Designing an antibody against BlsA

How can an antibody grip a largely helical surface rich in glutamate and glutamine? These side chains are comfortable in water, so a binder must compensate for the water it displaces. That is the problem at this site on BlsA, from Corynebacterium jeikeium. All structures and binding changes described here are computational predictions, not experimental observations.

Target sequence: MVTKWIQNLSQSDLALLKNFVVQSGNIKSLSAQYSVSYPTMRARLDTLIEKIKIGDEEPDTFIAQLQAYAIDRKVPSQFVQEIAEIYYTRKE

Starting antibody variable domains: VH: EVKLLESGGGLVQPGGSLKLSCAASGFTFNKFRMNWVRQAPGKGLEWIGEINADGSTANYTPSLKDKFIISRDNAKNTLYLQMIKVRSEDTALYYCVRARGTFKTIVSWGQGTLVTVSA VL: QAVVTQESALTTSPGETVTLTCRSSTGAVTYDNYPNWVQEKPDHLFTGLIGGTSFRLPGVPARFSGSLIGDKAALTITGAQTEDEAIYFCALAYRTVSVFGGGTKLTVL

This is the structural model for those sequences.
């Protein structure tokens, strides 16, 4: 059975996670591997961390997927919250 | 009908311990974040802490971190609060509170169970 | 530790509009603080009103609304009624910790 937090990650997210571990958490090496600046890699890792944490926070599969999608698309959190509350109300 | 029923309150001496329970029914218990909130006599609400839906992560008000342990048994639909080395200031009504996962919307309150700490 | 501050007491009259506020010691209140509003009536009867800043819970009268006003979360009662006399608490989330305000006693005369 695939762990919940893994299910919210894309293939590129999983590759980044793998490469981070292979580089022993060295963000400079990881930046070099991806040919990006340190701040750019830092931002990508922060986004990855945010998605991983969804698995601990949100038990509803649809809302977890919505949150992961919204993070990638930079959807304002207020829209995500509003959609989520409409969804929860309709499930009643 | 959603029901949250706290139990296990009562009289306890300072330095003692007590374990409170909250029996849940009328909803899918393992789909919700659960919280403990207390209200001392004549005072407002104090958030004690929370536990996520599968019980893997609990978070606490920092000043209360060593005084309480929150756990849940999803097979029994029960939330727990272990109180450790209680003091007179822990005298309060203790509420079981149901919330949504990420957005923490408070959707149900229990009736509370009274804990009285007296010397 | 963040401190959440509310008016200690407010007085209004039936039919009037009243706004309760919820301020954070750490800065401006945002949607990411997940403001919640809860009503306490006599004998410790607690009812959720608003979650996610502005989402009115099922069964809550339409006269209750939530918003961000300036740096604060706000609960507005448009057309207050005598049964709205109660204590109102807000709660703000700070990552893994939630904090309740001290509560506002609303009197409707």
């Amino acid at each position: 059975m695939v762990t919940k937090w893994i299910q919210n990650l894309s293939q590129s997210d999983l590759a980044l996670l793998k490469n981070f571990v292979v580089q022993s958490g060295n963000i400079k090496s990881l930046s070099a591997q991806y040919s990006v600046s340190y701040p750019t890699m830092r931002a990508r890792l922060d986004t990855l961390i945010e998605k991983i944490k969804i698995g601990d926070e949100e038990p509803d599969t649809f809302i977890a997927q919505l949150q992961a999608y919204a993070i990638d698309r930079k959807v304002p959190s207020q829209f995500v919250q509003e959609i989520a509350e409409i969804y929860y109300t309709r499930k009643e | 009908e959603v029901k949250l029923l706290e139990s296990g309150g009562g009289l306890v001496q300072p330095g003692g311990s007590l374990k409170l329970s909250c029996a849940a029914s009328g909803f899918t218990f393992n789909k919700f974040r659960m919280n403990w909130v207390r209200q001392a006599p004549g005072k407002g609400l104090e958030w004690i802490g929370e536990i996520n839906a599968d019980g893997s992560t609990a978070n606490y008000t920092p000043s209360l971190k060593d005084k309480f342990i929150i756990s849940r048994d999803n097979a029994k639909n029960t939330l727990y609060l272990q109180m450790i080395k209680v003091r007179s200031e822990d005298t309060a009504l203790y509420y079981c509170v149901r919330a949504r996962g990420t957005f923490k919307t408070i959707v149900s309150w229990g009736q509370g169970t009274l804990v009285t700490v007296s010397a | 530790q963040a401190v959440v501050t509310q008016e200690s007491a407010l007085t209004t009259s039936p039919g009037e509009t009243v706004t309760l506020t919820c301020r954070s010691s750490t800065g401006a209140v945002t949607y990411d603080n997940y403001p919640n509003w809860v009503q306490e009536k006599p004998d410790h009867l607690f009812t959720g009103l608003i979650g996610g800043t502005s989402f009115r819970l099922p069964g809550v009268p339409a006269r209750f609304s939530g918003s961000l006003i300036g740096d604060k979360a706000a609960l507005t009662i448009t057309g207050a009624q005598t049964e709205d006399e109660a204590i109102y608490f807000c709660a703000l989330a700070y990552r893994t910790v939630s904090v309740f305000g001290g509560g506002t006693k609303l009197t409707v005369l």

Numbering runs sequentially along each chain. Every mutant is made from, and compared with, the current lead, initially the starting antibody.

1. What happens with arginine in place of heavy-chain Phe103, plus light-chain leucine in place of Tyr31, aspartate in place of Gly52 and lysine in place of Phe55? Result: Predicted binding is much weaker, with no reliable placement on BlsA. Three aromatic contacts are replaced, including Phe103 against the target's Val80 and Ala84, where charge probably fits poorly. No single mutation can be blamed.

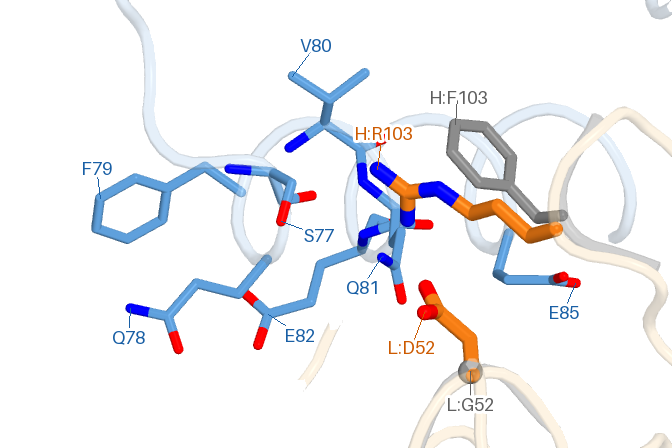
Heavy-chain Arg103 and light-chain Asp52 overlaid on the earlier pose near target Val80, Gln81 and Glu85, with old side chains gray, new ones orange and target residues blue. Dashes in these pictures mark polar contacts in a single prediction; only those that persist from model to model count as bonds in the text.

2. What does serine in place of light-chain Gly52 do? Result: Predicted binding is stronger. Glycine only grazes the target's Gln81, whereas serine packs against Gln81 and Glu85 and hydrogen-bonds to the latter. A small hydroxyl donor appears to suit that carboxylate. This mutant becomes the current lead.

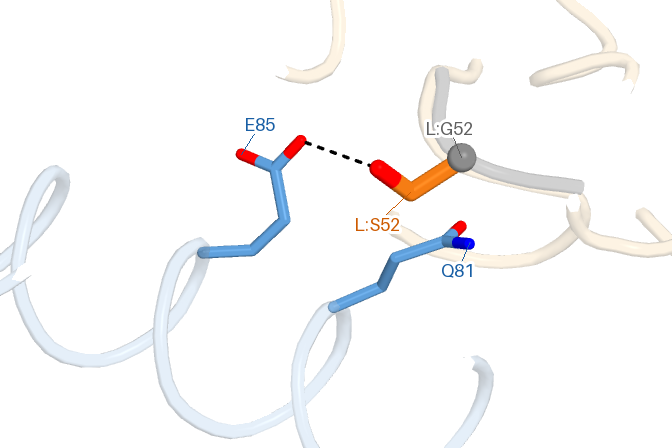
Serine in place of light-chain Gly52, with target Gln81 and Glu85.

3. How does glycine in place of light-chain Tyr31 fare? Result: Much weaker binding is predicted. The backbone hydrogen bond to target Gln81 survives, but the packing and hydrogen bond with target Gln78 vanish, suggesting that the side chain provides the grip.

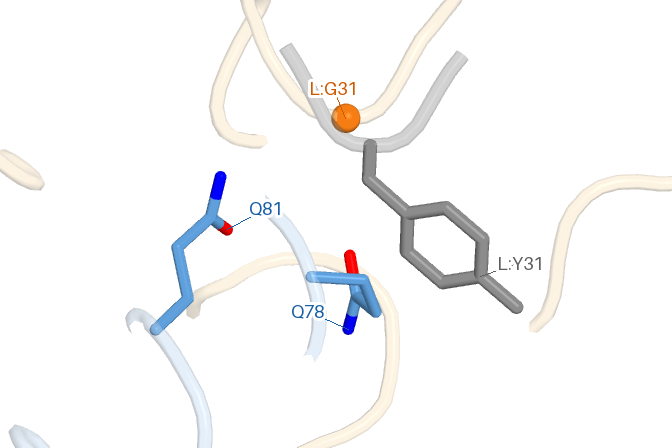
Glycine in place of light-chain Tyr31, with target Gln78 and Gln81.

4. What about heavy-chain leucines in place of Phe103 and Val107, with light-chain phenylalanine in place of Tyr34 and valine in place of Pro35? Result: Predicted binding strengthens. Leu103 keeps the target's Gln81 and Ala84 and trades Gln67 for Glu85, perhaps fitting the helix better. Phe34 still rests on target Gln81, and heavy-chain Thr102 gains packing against target Glu57. Leu107 and Val35 make no lasting target contact. All four mutations carry forward, their contributions unresolved.

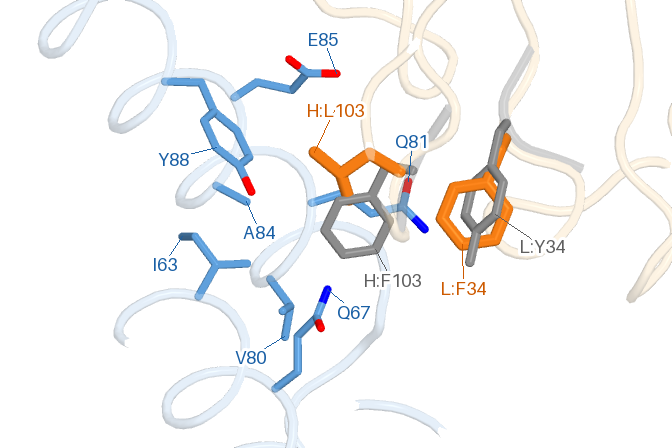
Heavy-chain Leu103 and light-chain Phe34 mutations, with target Gln67, Gln81, Ala84 and Glu85.

5. What follows from histidine in place of light-chain Phe55? Result: Predicted binding is about the same. Both rings lie against target Glu85. Histidine exchanges packing on target Ile86 for a hydrogen bond to Thr89, apparently an even trade. Phenylalanine stays.

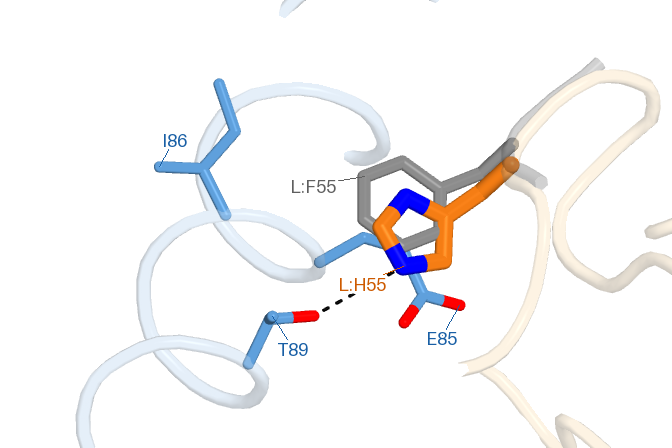
Histidine in place of light-chain Phe55, with target Glu85, Ile86 and Thr89.

6. How about heavy-chain histidine in place of Phe32 and phenylalanine in place of Leu103, with glycine in place of light-chain Ser52? Result: Binding is predicted to be weaker. Positions 103 and 52 both lose contact with target Glu85, which may outweigh phenylalanine's added reach to target Gln67 and Val80. Position 32 remains peripheral.

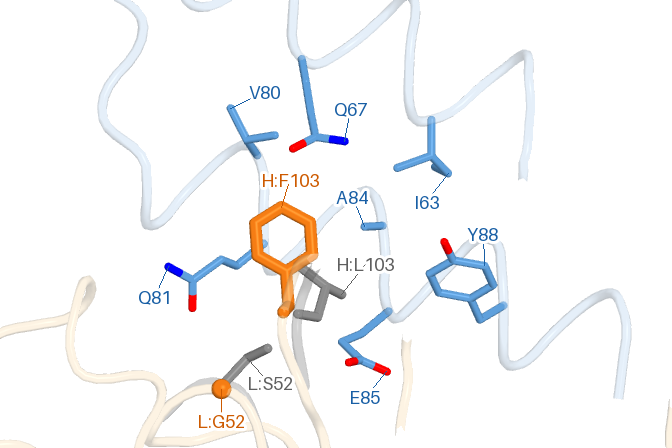
Heavy-chain Phe103 and light-chain Gly52 mutations, with target Val80, Gln81 and Glu85.

7. What does asparagine in place of light-chain Ser54 do? Result: Predicted binding is essentially unchanged. Serine merely brushes target Glu82 and asparagine makes no persistent contact, so little seems at stake. Serine stays.

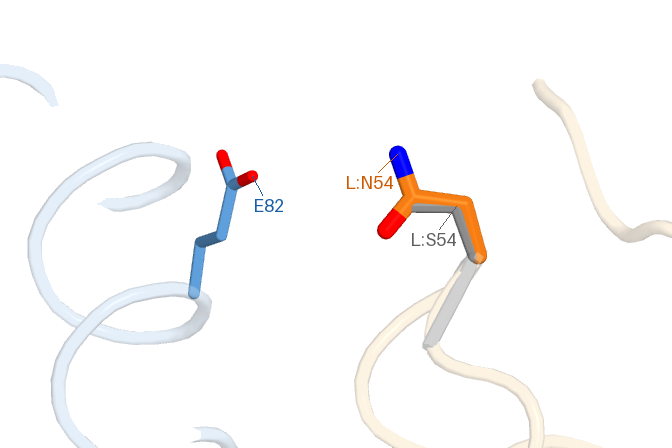
Asparagine in place of light-chain Ser54, with target Glu82.

8. What happens with heavy-chain isoleucine in place of Asn52 and threonine in place of Ala58, plus leucine in place of light-chain Pro58? Result: Stronger binding is predicted. Asparagine's hydrogen bond to the backbone of target Asp56 gives way to isoleucine packing against Asp56 and Glu57, a reminder that acidic residues also offer carbon surface. Heavy-chain Lys31 gains contact with target Pro59, while Thr58 has no stable target contact and Leu58 only skims target Thr89. Ile52 is a plausible contributor but is not tested alone. All three join the current lead.

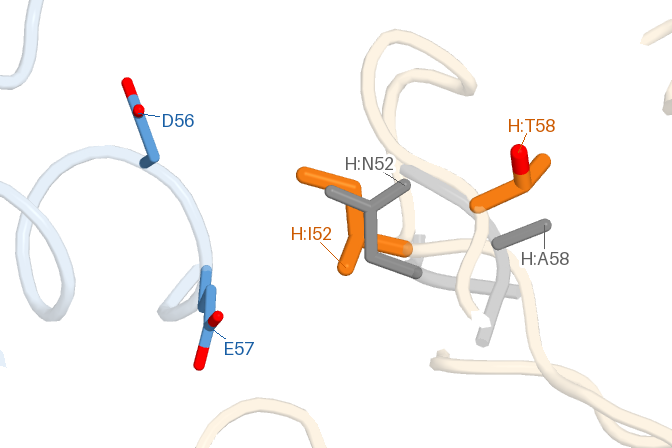
Heavy-chain Ile52 and Thr58 mutations, with target Asp56 and Glu57.

9. How does threonine in place of heavy-chain Arg100 fare? Result: Predicted binding weakens. Threonine retains packing against target Tyr88 but cannot form arginine's salt bridges to Glu85 and Glu92. Heavy-chain Arg98 picks up target Glu92, apparently without making up the loss.

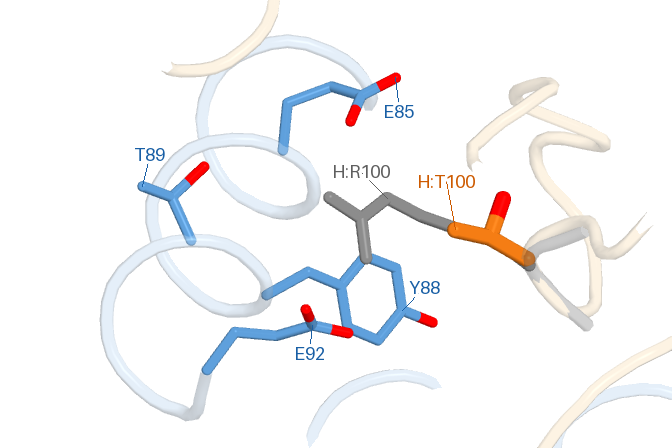
Threonine in place of heavy-chain Arg100, with target Glu85, Tyr88 and Glu92.

10. What about asparagine in place of light-chain Asp32? Result: Predicted binding holds roughly steady. Either side chain hydrogen-bonds to target Ser77, so the negative charge seems dispensable. Aspartate stays.

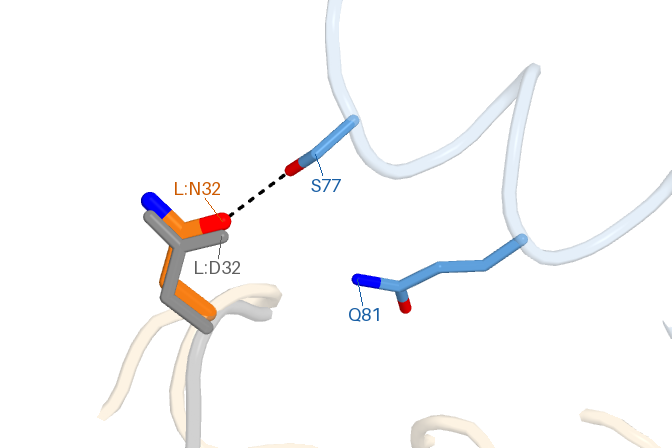
Asparagine in place of light-chain Asp32, with target Ser77 and Gln81.

11. What follows from heavy-chain lysine in place of Leu103 and valine in place of Thr105, with lysine in place of light-chain Leu58? Result: Predicted binding is far weaker, and the modelled complex is uncertain. Valine lacks the hydroxyl that bonds to target Glu85, and Lys103 brings charge where leucine meets target Ala84 and Tyr88. Either could be costly.

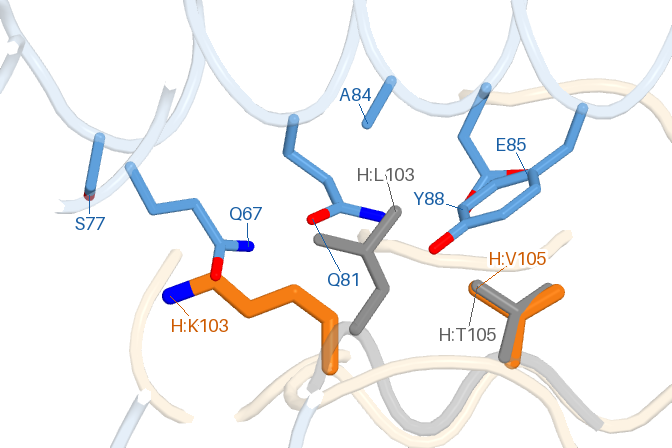
Heavy-chain Lys103 and Val105 mutations, with target Ala84, Glu85 and Tyr88.

12. How about heavy-chain histidine in place of Arg100 and proline in place of Gly101, with light-chain leucine in place of Asp32 and tyrosine in place of Phe55? Result: Much weaker binding is predicted, without a dependable bound structure. Mostly neutral histidine is unlikely to preserve arginine's salt bridges, proline may distort the loop, and leucine's side chain cannot hydrogen-bond to target Ser77. These possibilities cannot be separated.

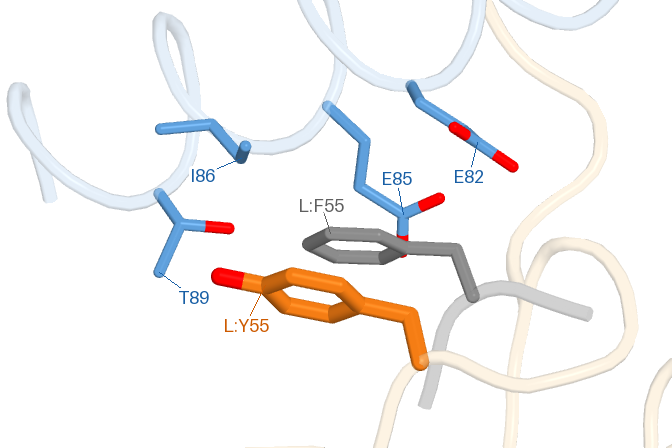
Tyrosine in place of light-chain Phe55, with target Glu85, Ile86 and Thr89.

13. What happens with heavy-chain tryptophan in place of Lys31 and tyrosine in place of Arg33, plus arginine in place of light-chain Ser54? Result: Predicted binding weakens sharply, and the new contacts cannot be established. Tyrosine cannot supply Arg33's salt bridge to target Glu57, and tryptophan might crowd target Pro59, though neither explanation is tested alone.

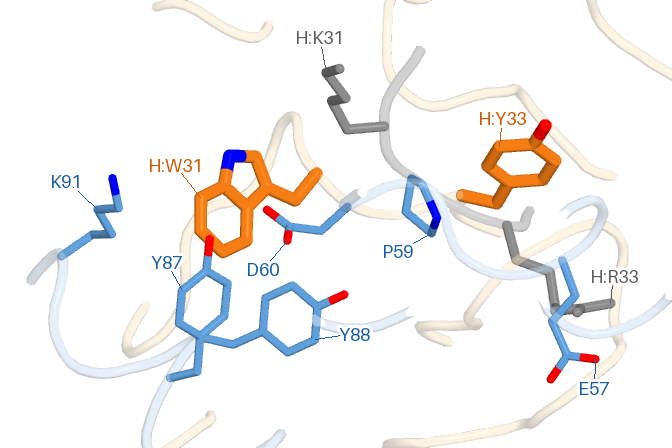
Heavy-chain Trp31 and Tyr33 mutations, with target Glu57 and Pro59.

14. What does glycine in place of heavy-chain Arg100 do? Result: Binding is predicted to be far weaker, with no trustworthy docking arrangement. Like threonine, glycine cannot bridge to the target's Glu85 and Glu92. It also has no side chain for target Tyr88 and may loosen the loop, which could explain the larger loss.

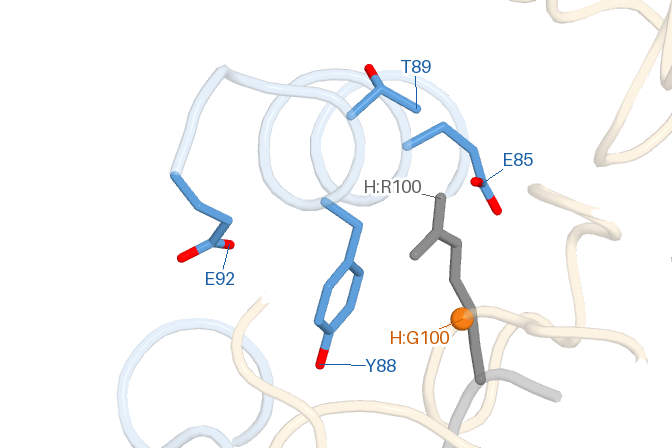
Glycine in place of heavy-chain Arg100, with target Glu85, Tyr88 and Glu92.

15. What about heavy-chain asparagine in place of Ser56 and phenylalanine in place of Leu103, with light-chain tyrosine in place of Phe34 and glycine in place of Ser52? Result: Predicted binding is much weaker. Serine's hydrogen bond to target Glu85 disappears, position 103 leaves target Glu85 and Tyr88, and heavy-chain Thr102 loses packing against target Glu58 and Gln67. These losses probably add up. Tyr34 still meets target Gln81, and position 56 stays disengaged.

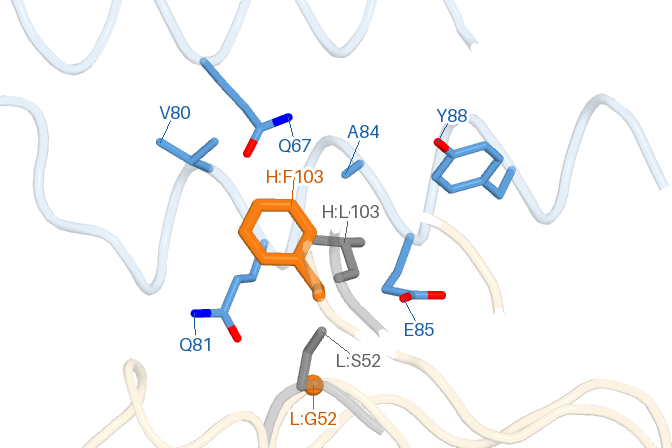
Heavy-chain Phe103 and light-chain Gly52 mutations, with target Gln81, Glu85 and Tyr88.

16. What follows from phenylalanine in place of heavy-chain Arg100, with light-chain serines in place of Asp32 and Thr53 and aspartate in place of Ser54? Result: Far weaker binding is predicted, and the antibody's position is unresolved. Losing arginine's salt bridges probably contributes, and Asp54 may repel the target's nearby Glu82.

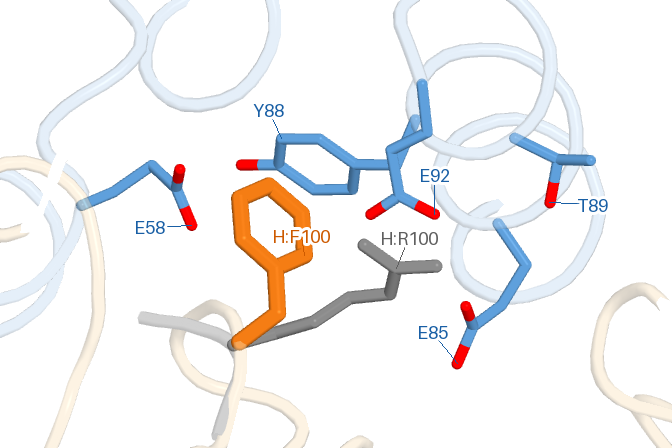
Phenylalanine in place of heavy-chain Arg100, overlaid on the earlier pose with target Glu85, Tyr88 and Glu92.

The best design is mutant 8, with much stronger predicted binding than the starting antibody. It carries heavy-chain Ile52, Thr58, Leu103 and Leu107, and light-chain Phe34, Val35, Ser52 and Leu58.

Final sequence: VH: EVKLLESGGGLVQPGGSLKLSCAASGFTFNKFRMNWVRQAPGKGLEWIGEIIADGSTTNYTPSLKDKFIISRDNAKNTLYLQMIKVRSEDTALYYCVRARGTLKTILSWGQGTLVTVSA VL: QAVVTQESALTTSPGETVTLTCRSSTGAVTYDNFVNWVQEKPDHLFTGLIGSTSFRLLGVPARFSGSLIGDKAALTITGAQTEDEAIYFCALAYRTVSVFGGGTKLTVL

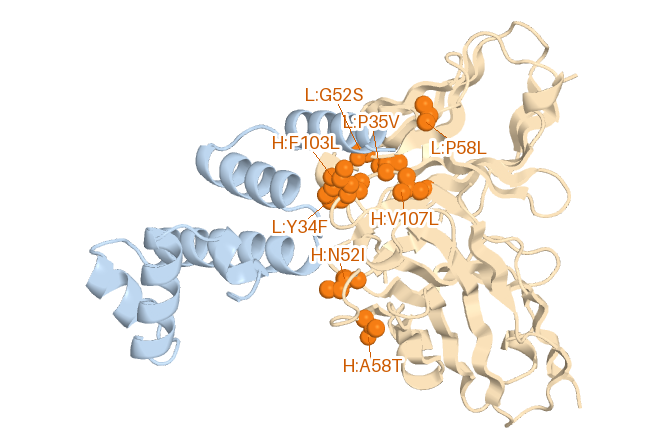
The final complex, with BlsA pale blue, the antibody pale orange and side chains that differ from the start as orange spheres.

What does BlsA want from a binder? The predictions favor surrounding its Glu85 with a positive charge from heavy-chain Arg100, small hydroxyls from heavy-chain Thr105 and light-chain Ser52, and a ring at light-chain position 55. They also favor light-chain Tyr31 against target Gln78. Single mutations support Arg100, Ser52 and Tyr31 most directly.

More tentatively, they favor aliphatic side chains at heavy-chain positions 103, against target Ala84 and Tyr88, and 52, against target Asp56 and Glu57. The modelled interface also retains heavy-chain Arg33 paired with target Glu57, and heavy-chain Thr102 hydrogen-bonded to target Glu58 and Gln67. Light-chain positions 32 and 54 tolerate asparagine, and 55 tolerates histidine.

The predictions disfavor stripping away the glutamates' partners or the light-chain Tyr31 side chain. Both mutants with positive charge at heavy-chain position 103 also fare poorly, though alongside other mutations. Even on this acidic surface, charge appears to need careful placement.